Tuning an antibody against spore-associated protein A

The target is spore-associated protein A from Streptomycetaceae.

Target sequence: MNGTYNGSCGAGYSEIDSLDISGYGRTFLTWNKSNGYNCVVTQKYGANDGPVALYYMTAWIQRTADGFEEEDKNLYRHYAGPVYANGRATCINWGGYVDDAPTGAYQFRSHCG

Starting antibody Fv, numbered sequentially along each of its heavy and light chains: VH: EVQLVESGGGLVQPKGSLKLSCAASGFPFRHESMNWVRQAPGKGLEWVARINHLSMGYVTYYADSVKDRFTISRDDSQSMLYLQMNNLKTEDTAMYYCVRGDPDYWGQGTSVTVSS VL: DIQMTQSPASLSASVGETVTITCRASGNIDNRLAWFQQKQGKSPQLLVYNANKLADGVPSRFSGSGSGTQYSLKINSLQPEDFGSYYCQHSYSLPYTFGGGTKLEIK

Predicted complex (target, then binder):
């Protein structure tokens, strides 16, 4: 569970990349080849092992071609997202954050195509 | 309570420079994307610039009309948003608003007049 | 760039009437559309976001609808405080753009 994609993007989406958020959590990039959408979910480490506490968390995705942007940000117990963008034939910017990390984790111009 | 308070507007000659400031409070500023939007006297609204936040790598975006002349920046430790305006033109005359999000909250504005 | 065409540019109506303001986008904006009210001398205030969701504190006589490229703001039973200017704005892609505005005046 910790460090493993939880499936929140839904049926048809498979993990294609992920980034560590300074040891606080992990943000996952997924892809659905049948509809061409990418989806991002950000999960905190230890979400299933301890007291259920609210943490400020984000998941975001952006297309580089036109700047389309979707973000989910709030106090969450387990994960932020899912957030979606049509990623067919374009590069994706994406990332996430888990409190109290010093920075978020993100990648630009990723997975073009 | 969310507050956005702009300052730094004034009268400036063409080709001059001016720096606008926006003081933010009442929300986690470091996690919000921020914008400047302007309104020329008696005219509609024009988006000017946007800066993403901490988890998005602070990327900046500009309207074509201001690109290469204006610079948006932020100081998260002071909860401040800035707009550096260089090589000002008379068509830059407007009320400038500090605006949070997509947008959702607007400050009261600061007035910029570019005139000989 | 996606352009917003707003109509009418001006509208006269009486208290108690129902009015509709429309916006057309030059491309699909997938309900990423907001409506703002601007009273004279004041900054804009959010009324509707995501095409049909009311912002906090906005009276239920305001409603948004539409999809794709066609969107509307409806104001039922106009009140004196509703007169002013209205703008639509998309946030689907950059640059964000606004409609030309609708000035709603008392008849």
């Amino acid at each position: 569970m910790n460090g493993t994609y939880n499936g929140s993007c839904g049926a048809g989406y498979s993990e294609i990349d992920s980034l560590d958020i300074s040891g606080y959590g992990r943000t996952f990039l997924t892809w659905n080849k049948s509809n061409g959408y990418n989806c991002v979910v950000t999960q905190k480490y230890g979400a299933n092992d301890g007291p259920v506490a609210l943490y400020y968390m984000t998941a975001w995705i952006q297309r580089t071609a036109d700047g389309f942007e979707e973000e989910d940000k709030n106090l969450y117990r387990h994960y932020a997202g899912p957030v979606y963008a049509n990623g067919r034939a374009t590069c994706i910017n994406w990332g996430g954050y888990v409190d109290d990390a010093p920075t978020g984790a993100y990648q630009f111009r990723s997975h073009c195509g | 309570e969310v507050q956005l308070v702009e300052s730094g507007g004034g009268l400036v000659q063409p080709k001059g420079s001016l720096k606008l400031s926006c003081a933010a409070s009442g929300f986690p500023f470091r996690h919000e994307s921020m914008n400047w939007v302007r309104q020329a006297p008696g005219k509609g609204l024009e988006w000017v610039a946007r800066i993403n936040h901490l988890s998005m790598g602070y990327v900046t975006y500009y309207a074509d009309s201001v690109k290469d002349r204006f610079t948006i920046s932020r100081d998260d430790s002071q909860s401040m948003l800035y707009l550096q305006m260089n090589n000002l033109k008379t068509e830059d005359t407007a009320m400038y608003y500090c605006v949070r999000g997509d947008p959702d909250y607007w400050g009261q504005g600061t007035s910029v007049t570019v005139s000989s | 760039d996606i352009q917003m065409t707003q109509s009418p540019a001006s509208l006269s109506a009486s208290v108690g009437e129902t009015v509709t303001i429309t916006c057309r986008a030059s491309g699909n904006i997938d309900n990423r559309l907001a409506w703002f009210q601007q009273k004279q001398g004041k900054s804009p205030q959010l009324l509707v976001y995501n095409a049909n969701k009311l912002a906090d504190g906005v009276p239920s006589r305001f409603s948004g609808s539409g999809s794709g490229t066609q969107y509307s703001l409806k104001i039922n039973s106009l009140q004196p405080e509703d007169f002013g200017s209205y703008y639509c704005q998309h946030s689907y892609s950059l640059p964000y753009t606004f409609g030309g505005g609708t000035k709603l005046e008392i008849k």

All the structures and binding effects described here come from computation, and none has been measured.

What does heavy His31Met/His53Tyr, together with light Arg32Asn, do to the starting antibody?

Prediction: The candidate is computed to be unfavorable. Heavy Met31 keeps the histidine's contacts with target Tyr56, Tyr97 and Lys73, while heavy Tyr53 still hydrogen bonds to target Glu71 and also reaches Thr58 and Lys73. Light Asn32, however, gives up the arginine's hold on target Phe68 and the Glu69 backbone. Target Glu69 also loses its salt bridge to heavy Arg50 and its hydrogen bond to heavy Asn52. These losses may outweigh the extra packing, and the starting antibody remains the parent sequence.

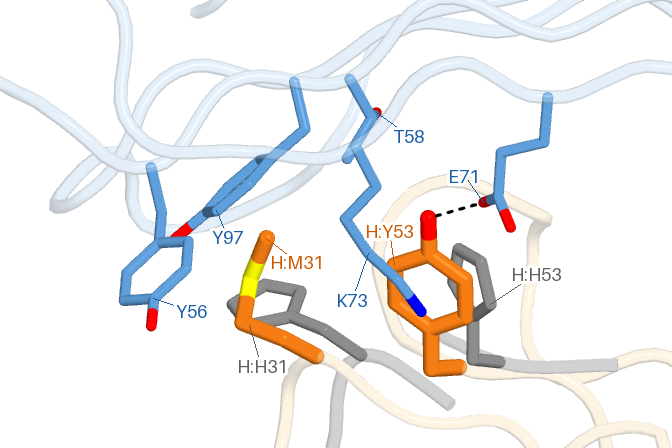
Heavy His31Met/His53Tyr near target Tyr56, Thr58, Glu71, Lys73 and Tyr97, with old side chains in gray, new ones in orange and target residues in blue. In every panel, a dashed line is a polar contact in that particular model; the discussion ignores those that don't recur across predictions.

How does heavy His53Ser/Asp104Pro fare?

Prediction: This pair is predicted to stabilize the complex, and it becomes the parent sequence. The small heavy Ser53 only grazes target Glu71, where histidine makes a hydrogen bond, and heavy position 104 has no lasting target contact before or after. Elsewhere, heavy Ser55 settles against target Thr58, and heavy Asp102 is no longer close to target Glu69. Relief of repulsion between those acids could contribute, but neither mutation can be credited alone.

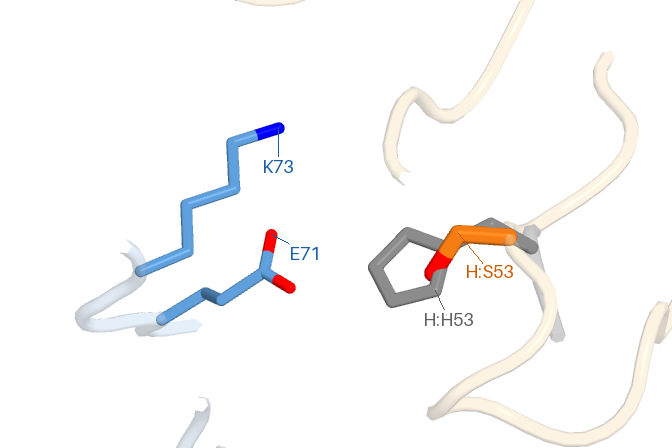
Heavy His53Ser beside target Glu71 and Lys73.

What happens with heavy His31Arg/Asn52Thr?

Prediction: The change is computed to be favorable, and both mutations carry forward. In CDR-H1, heavy Arg31 retains the contact with target Tyr56 and the backbone hydrogen bond to Lys73, trading contact with Tyr97 for a salt bridge to Asp99. In CDR-H2, heavy Asn52 by now only brushes target Gln62 and Glu69, so threonine's lack of contact probably costs little. The new charge pair is a plausible contributor, though it is not tested separately.

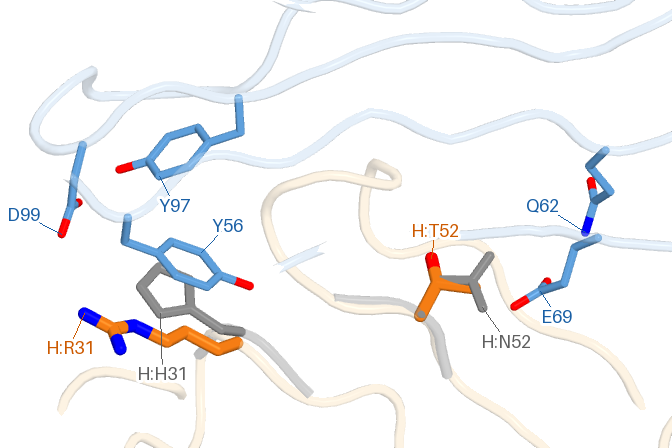
Heavy His31Arg/Asn52Thr with target Tyr56, Gln62, Glu69, Tyr97 and Asp99.

What is the effect of heavy Arg31Phe with light Tyr92Glu?

Prediction: Together they are predicted to destabilize the complex strongly, so the parent sequence stands. Heavy Phe31 lies against target Tyr56 and Tyr97 but cannot form the salt bridge to Asp99. In CDR-L3, light Glu92 still touches target Phe68 and turns the tyrosine's hydrogen bond with Arg63 into a salt bridge. It also brings a negative charge near target Asp66, which may offset that attraction.

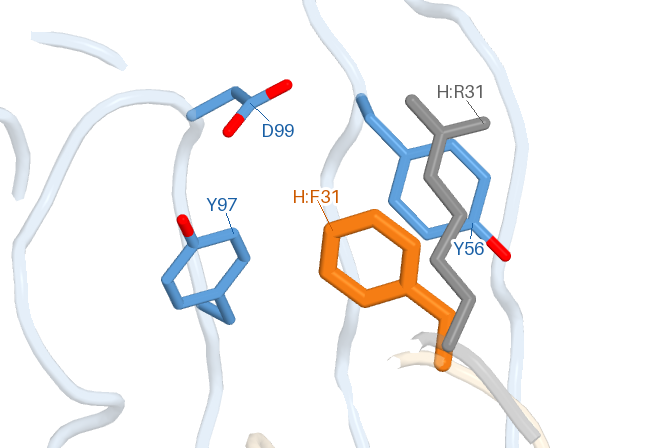
Heavy Arg31Phe among target Tyr56, Tyr97 and Asp99.

How about heavy Arg31Phe/Met56Arg with light Leu94His?

Prediction: This candidate is computed to be unfavorable and is set aside. Heavy Arg56 stays against target Trp60 and adds salt bridges to Glu69 and Glu71, but heavy Phe31 again forfeits the one to target Asp99. Light His94 loses the backbone hydrogen bond with target Asp66, light Ser93 leaves that same residue, and heavy Ser55 stops hydrogen bonding to target Thr58. The new charge pairs apparently cannot make up for these losses.

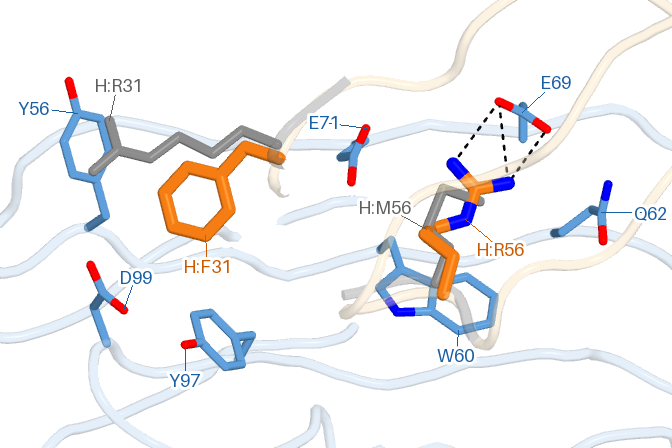
Heavy Arg31Phe/Met56Arg with target Tyr56, Trp60, Glu69, Glu71, Tyr97 and Asp99.

Does heavy Glu32Asp/Leu54Val/Met56Trp help or hurt?

Prediction: The trio is predicted to destabilize the complex and is dropped. Heavy Trp56 spreads across target Trp60, Gln62, Glu69 and Glu71, hydrogen bonding to the last, and heavy Val54 adds contacts with target Thr103 and the Gly104 backbone. But heavy Asp32, a carbon shorter than glutamate, loses the salt bridge to target Lys73, which pairs with heavy Asp102 instead. Hydrogen bonds from heavy Arg31 to target Lys73 and from heavy Tyr61 to target Gln62 also vanish, as does light Arg32's contact with target Phe68. The new contacts seem to come at the expense of established ones.

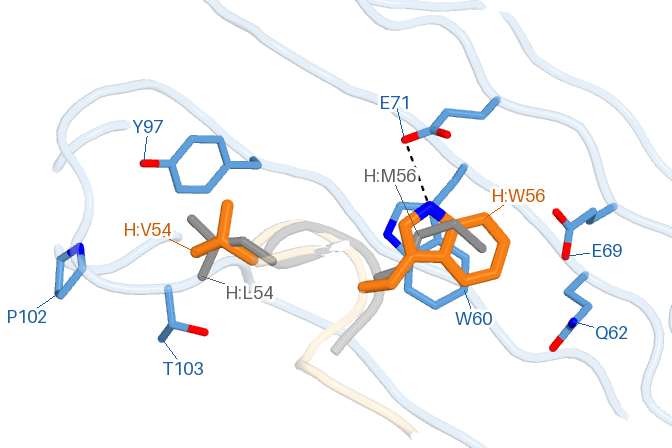
Heavy Leu54Val/Met56Trp near target Trp60, Gln62, Glu69, Glu71, Tyr97 and Thr103.

What follows from heavy Arg31Gly/Glu32Gly/Asp102Pro?

Prediction: The result is computed to be highly unfavorable, leaving the parent sequence unchanged. Heavy Gly31 keeps the backbone hydrogen bond to target Lys73 but has no side chain to offer Tyr56 or Asp99. Heavy Gly32 loses the salt bridge to target Lys73, and heavy Leu54 comes away from target Tyr97. In CDR-H3, heavy Pro102 gives up only a glancing contact. Stripping the CDR-H1 side chains is a likely cause, although glycine and proline can also alter loop shape.

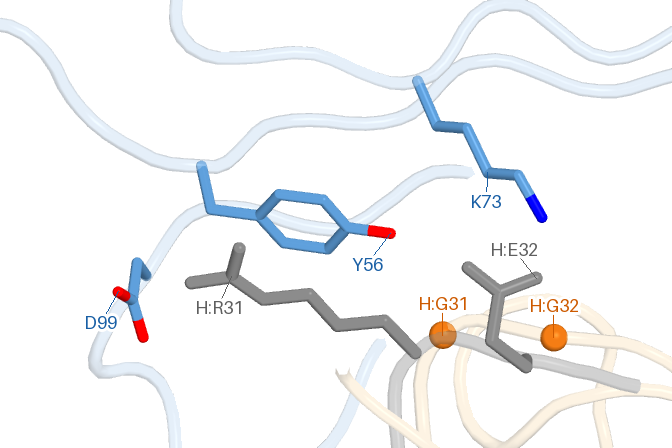
Heavy Arg31Gly/Glu32Gly opposite target Tyr56, Lys73 and Asp99.

Where does heavy Arg30Ser/Met56Lys lead?

Prediction: The pair is predicted to destabilize the complex substantially and is not kept. Heavy Ser30 makes no lasting contact, whereas arginine forms a salt bridge with target Asp99. Heavy Lys56 rests on target Trp60 and pairs with Glu69 and Glu71, much as arginine does there. Once again the hydrogen bond from heavy Ser55 to target Thr58 disappears, and heavy Arg31 loses its backbone bond to target Lys73. Reaching for the acidic patch may disturb the neighboring serine.

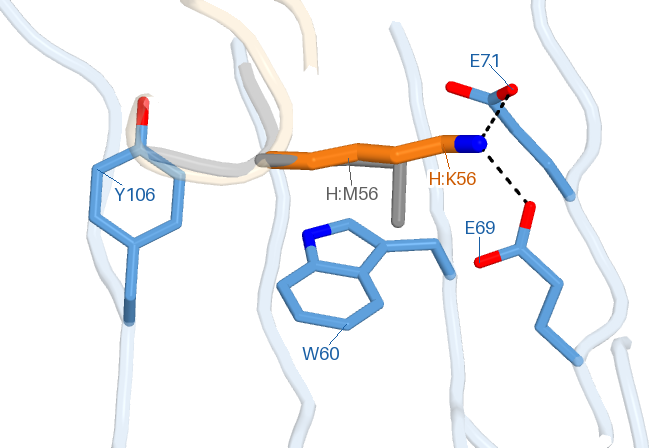
Heavy Met56Lys with target Trp60, Glu69, Glu71 and Tyr106.

What does light Tyr92His/Leu94Ile do?

Prediction: These mutations are computed to be unfavorable, and neither is retained. Light Ile94 preserves the backbone hydrogen bond with target Asp66. Light His92 still leans on target Phe68 but no longer hydrogen bonds to Arg63. That is the clearest difference, suggesting that the reach of the tyrosine hydroxyl matters.

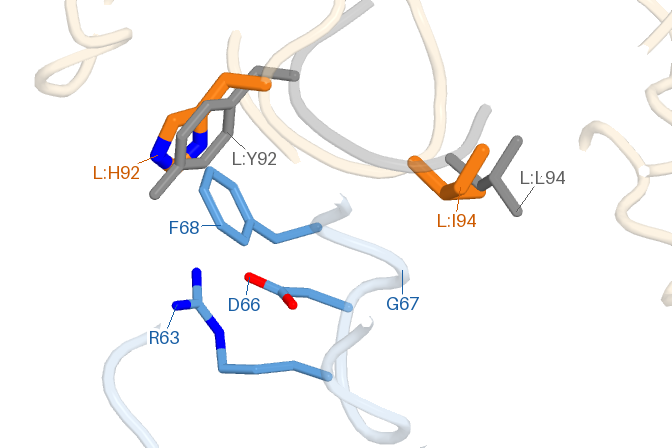
Light Tyr92His/Leu94Ile beside target Arg63, Asp66, Gly67 and Phe68.

How does heavy Arg31His/Val59Ala with light Leu94Phe compare?

Prediction: The candidate is predicted to stabilize the complex and takes over as the parent sequence. Heavy position 31 returns to histidine, touching target Tyr56 and Tyr97 while giving up the Asp99 salt bridge and the backbone bond to Lys73. Heavy Ala59 still reaches target Phe108. Light Phe94 keeps the backbone bond with target Asp66 and gains contact with Gly67, whose lack of a side chain can let a ring approach closely. That packing may help, but the mutations' separate effects are unknown.

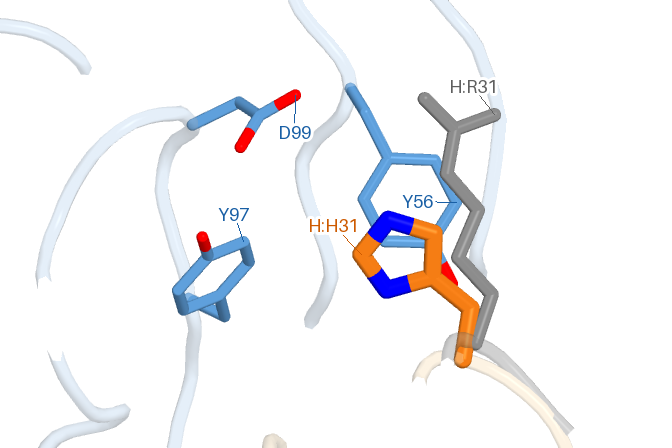
Heavy Arg31His near target Tyr56, Tyr97 and Asp99.

What comes of heavy Ser53Arg/Met56Tyr with light Phe94Tyr?

Prediction: This combination is computed to be strongly unfavorable, so the parent sequence stays. Heavy Arg53 turns serine's faint contact with target Glu71 into a salt bridge, but sits near the positive target Lys73. Heavy Tyr56 keeps target Trp60 and adds Glu69, while light Tyr94 reproduces the phenylalanine's contacts. Heavy Ser55 loses its hydrogen bond to target Thr58. That loss and the charge repulsion are both plausible costs.

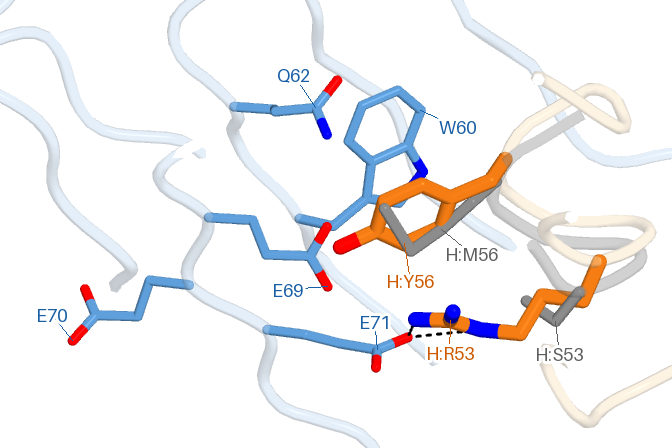
Heavy Ser53Arg/Met56Tyr with target Trp60, Gln62, Glu69, Glu70 and Glu71.

What about light Tyr92Phe/Ser93Leu?

Prediction: The pair is predicted to destabilize the complex and is left behind. Light Leu93 adds target Phe68 to its contact with Asp66, and heavy Met56 picks up target Glu69. Light Phe92 remains against target Phe68 but lacks the hydroxyl that bonds to Arg63. As with histidine at this position, the missing hydrogen bond is a reasonable suspect.

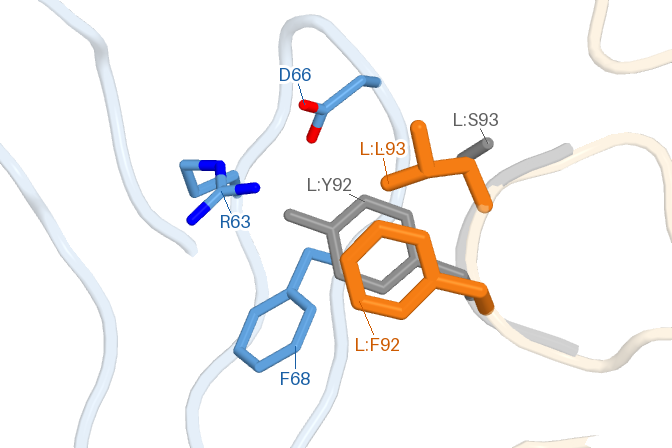
Light Tyr92Phe/Ser93Leu next to target Arg63, Asp66 and Phe68.

How does the complex respond to heavy Glu32Arg/Gly57Val?

Prediction: The effect is computed to be unfavorable, and the parent sequence is retained. Heavy Val57 nestles against target Tyr106 and Phe108, where glycine only skims Tyr106. Heavy Met56 gains contact with target Glu71, while heavy Ser55 loses target Tyr97. Heavy Arg32 replaces the salt bridge to target Lys73 with a meeting of positive charges, which probably outweighs the added hydrophobic contact.

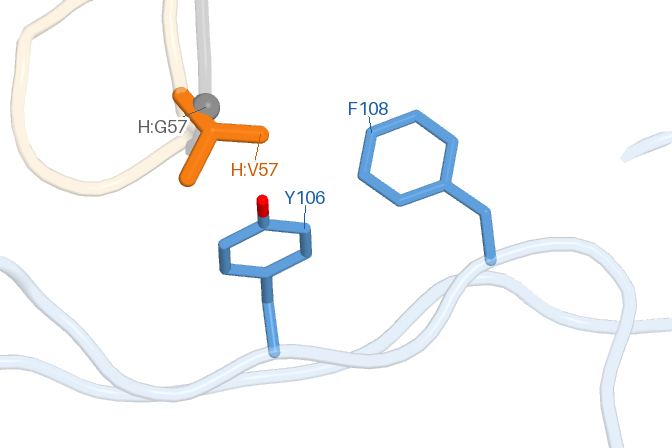
Heavy Gly57Val beside target Tyr106 and Phe108.

What does heavy His31Trp/Ser55Met/Ala59Trp bring?

Prediction: These mutations are predicted to destabilize the complex markedly, and none carries forward. Heavy Trp31 keeps target Tyr56 and regains the backbone bond to Lys73, but both it and heavy Leu54 lose target Tyr97. Heavy Met55 preserves serine's packing and its backbone bond to target Trp60, yet has no hydroxyl for Thr58. Heavy Trp59 touches target Phe108, as alanine already does. The extra bulk seems to add little while costing a useful hydrogen bond.

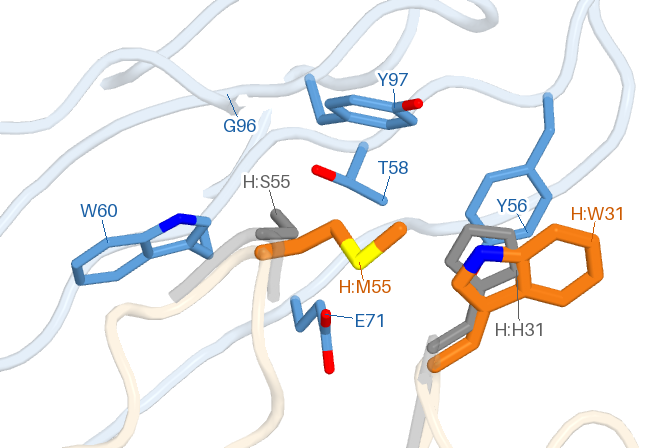
Heavy His31Trp/Ser55Met among target Tyr56, Thr58, Trp60 and Tyr97.

What happens when heavy Arg50Lys accompanies light Arg32Asn?

Prediction: The candidate is computed to be roughly neutral, and the parent sequence stays in place. Heavy Lys50 maintains the salt bridge to target Glu69, suggesting that either positive side chain can serve. Light Asn32, in CDR-L1, loses the arginine's contact with target Phe68 and its salt bridge to Glu70. The contacts do not explain why this costs so little.

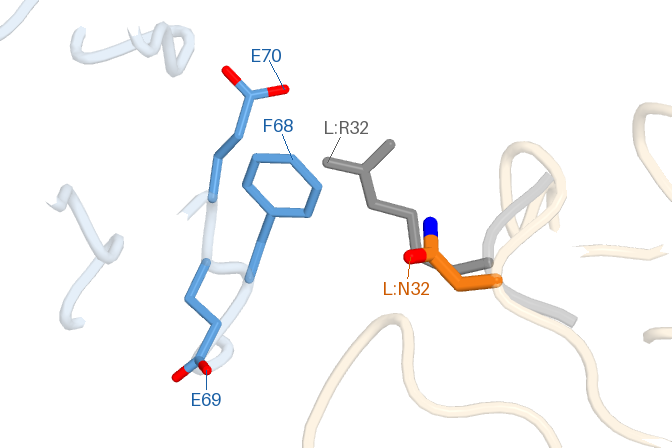
Light Arg32Asn near target Phe68, Glu69 and Glu70.

The best design overall carries heavy Asn52Thr/His53Ser/Val59Ala/Asp104Pro and light Leu94Phe, with heavy His31 back as it began. It is computed to be far more favorable than the starting antibody, and its interface is modelled with confidence.

Final sequence: VH: EVQLVESGGGLVQPKGSLKLSCAASGFPFRHESMNWVRQAPGKGLEWVARITSLSMGYATYYADSVKDRFTISRDDSQSMLYLQMNNLKTEDTAMYYCVRGDPPYWGQGTSVTVSS VL: DIQMTQSPASLSASVGETVTITCRASGNIDNRLAWFQQKQGKSPQLLVYNANKLADGVPSRFSGSGSGTQYSLKINSLQPEDFGSYYCQHSYSFPYTFGGGTKLEIK

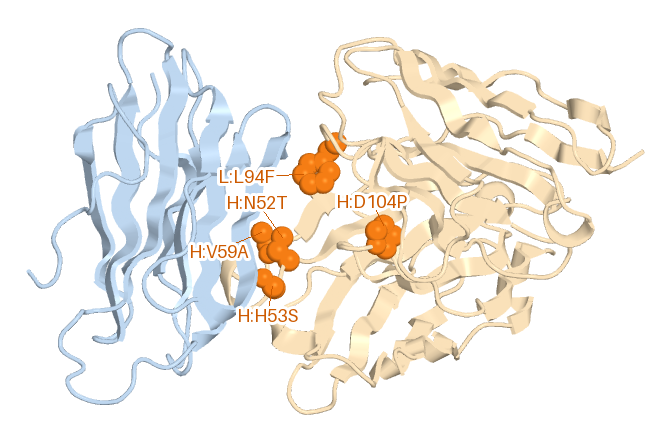
The whole final complex, with the target in pale blue, the antibody in pale orange and side chains that differ from the start as orange spheres.

Against this target, the predictions favor a binder that combines well-placed polar groups with packing on exposed aromatic rings. On the heavy chain, that means glutamate at 32 for target Lys73, a positive residue at 50 for target Glu69, serine at 55 for target Thr58 and Trp60, and framework Tyr61 for target Gln62. Heavy His31 and Leu54 between them cover target Tyr56 and Tyr97, heavy Met56 covers target Trp60, and alanine at heavy 59 suffices for target Phe108. On the light chain, the predictions favor tyrosine at 92, with its ring on target Phe68 and its hydroxyl toward Arg63. Light Ser93 and Phe94 complete the interface along the target's Asp66 and Gly67.

The predictions disfavor candidates that replace heavy Glu32, heavy Met56 or light Tyr92, break the hydrogen bond from heavy Ser55 to target Thr58, or gain a salt bridge while approaching a like charge. These patterns are inferences, since every candidate combines mutations. They suggest preserving those polar contacts before adding bulk or charge to CDR-H2.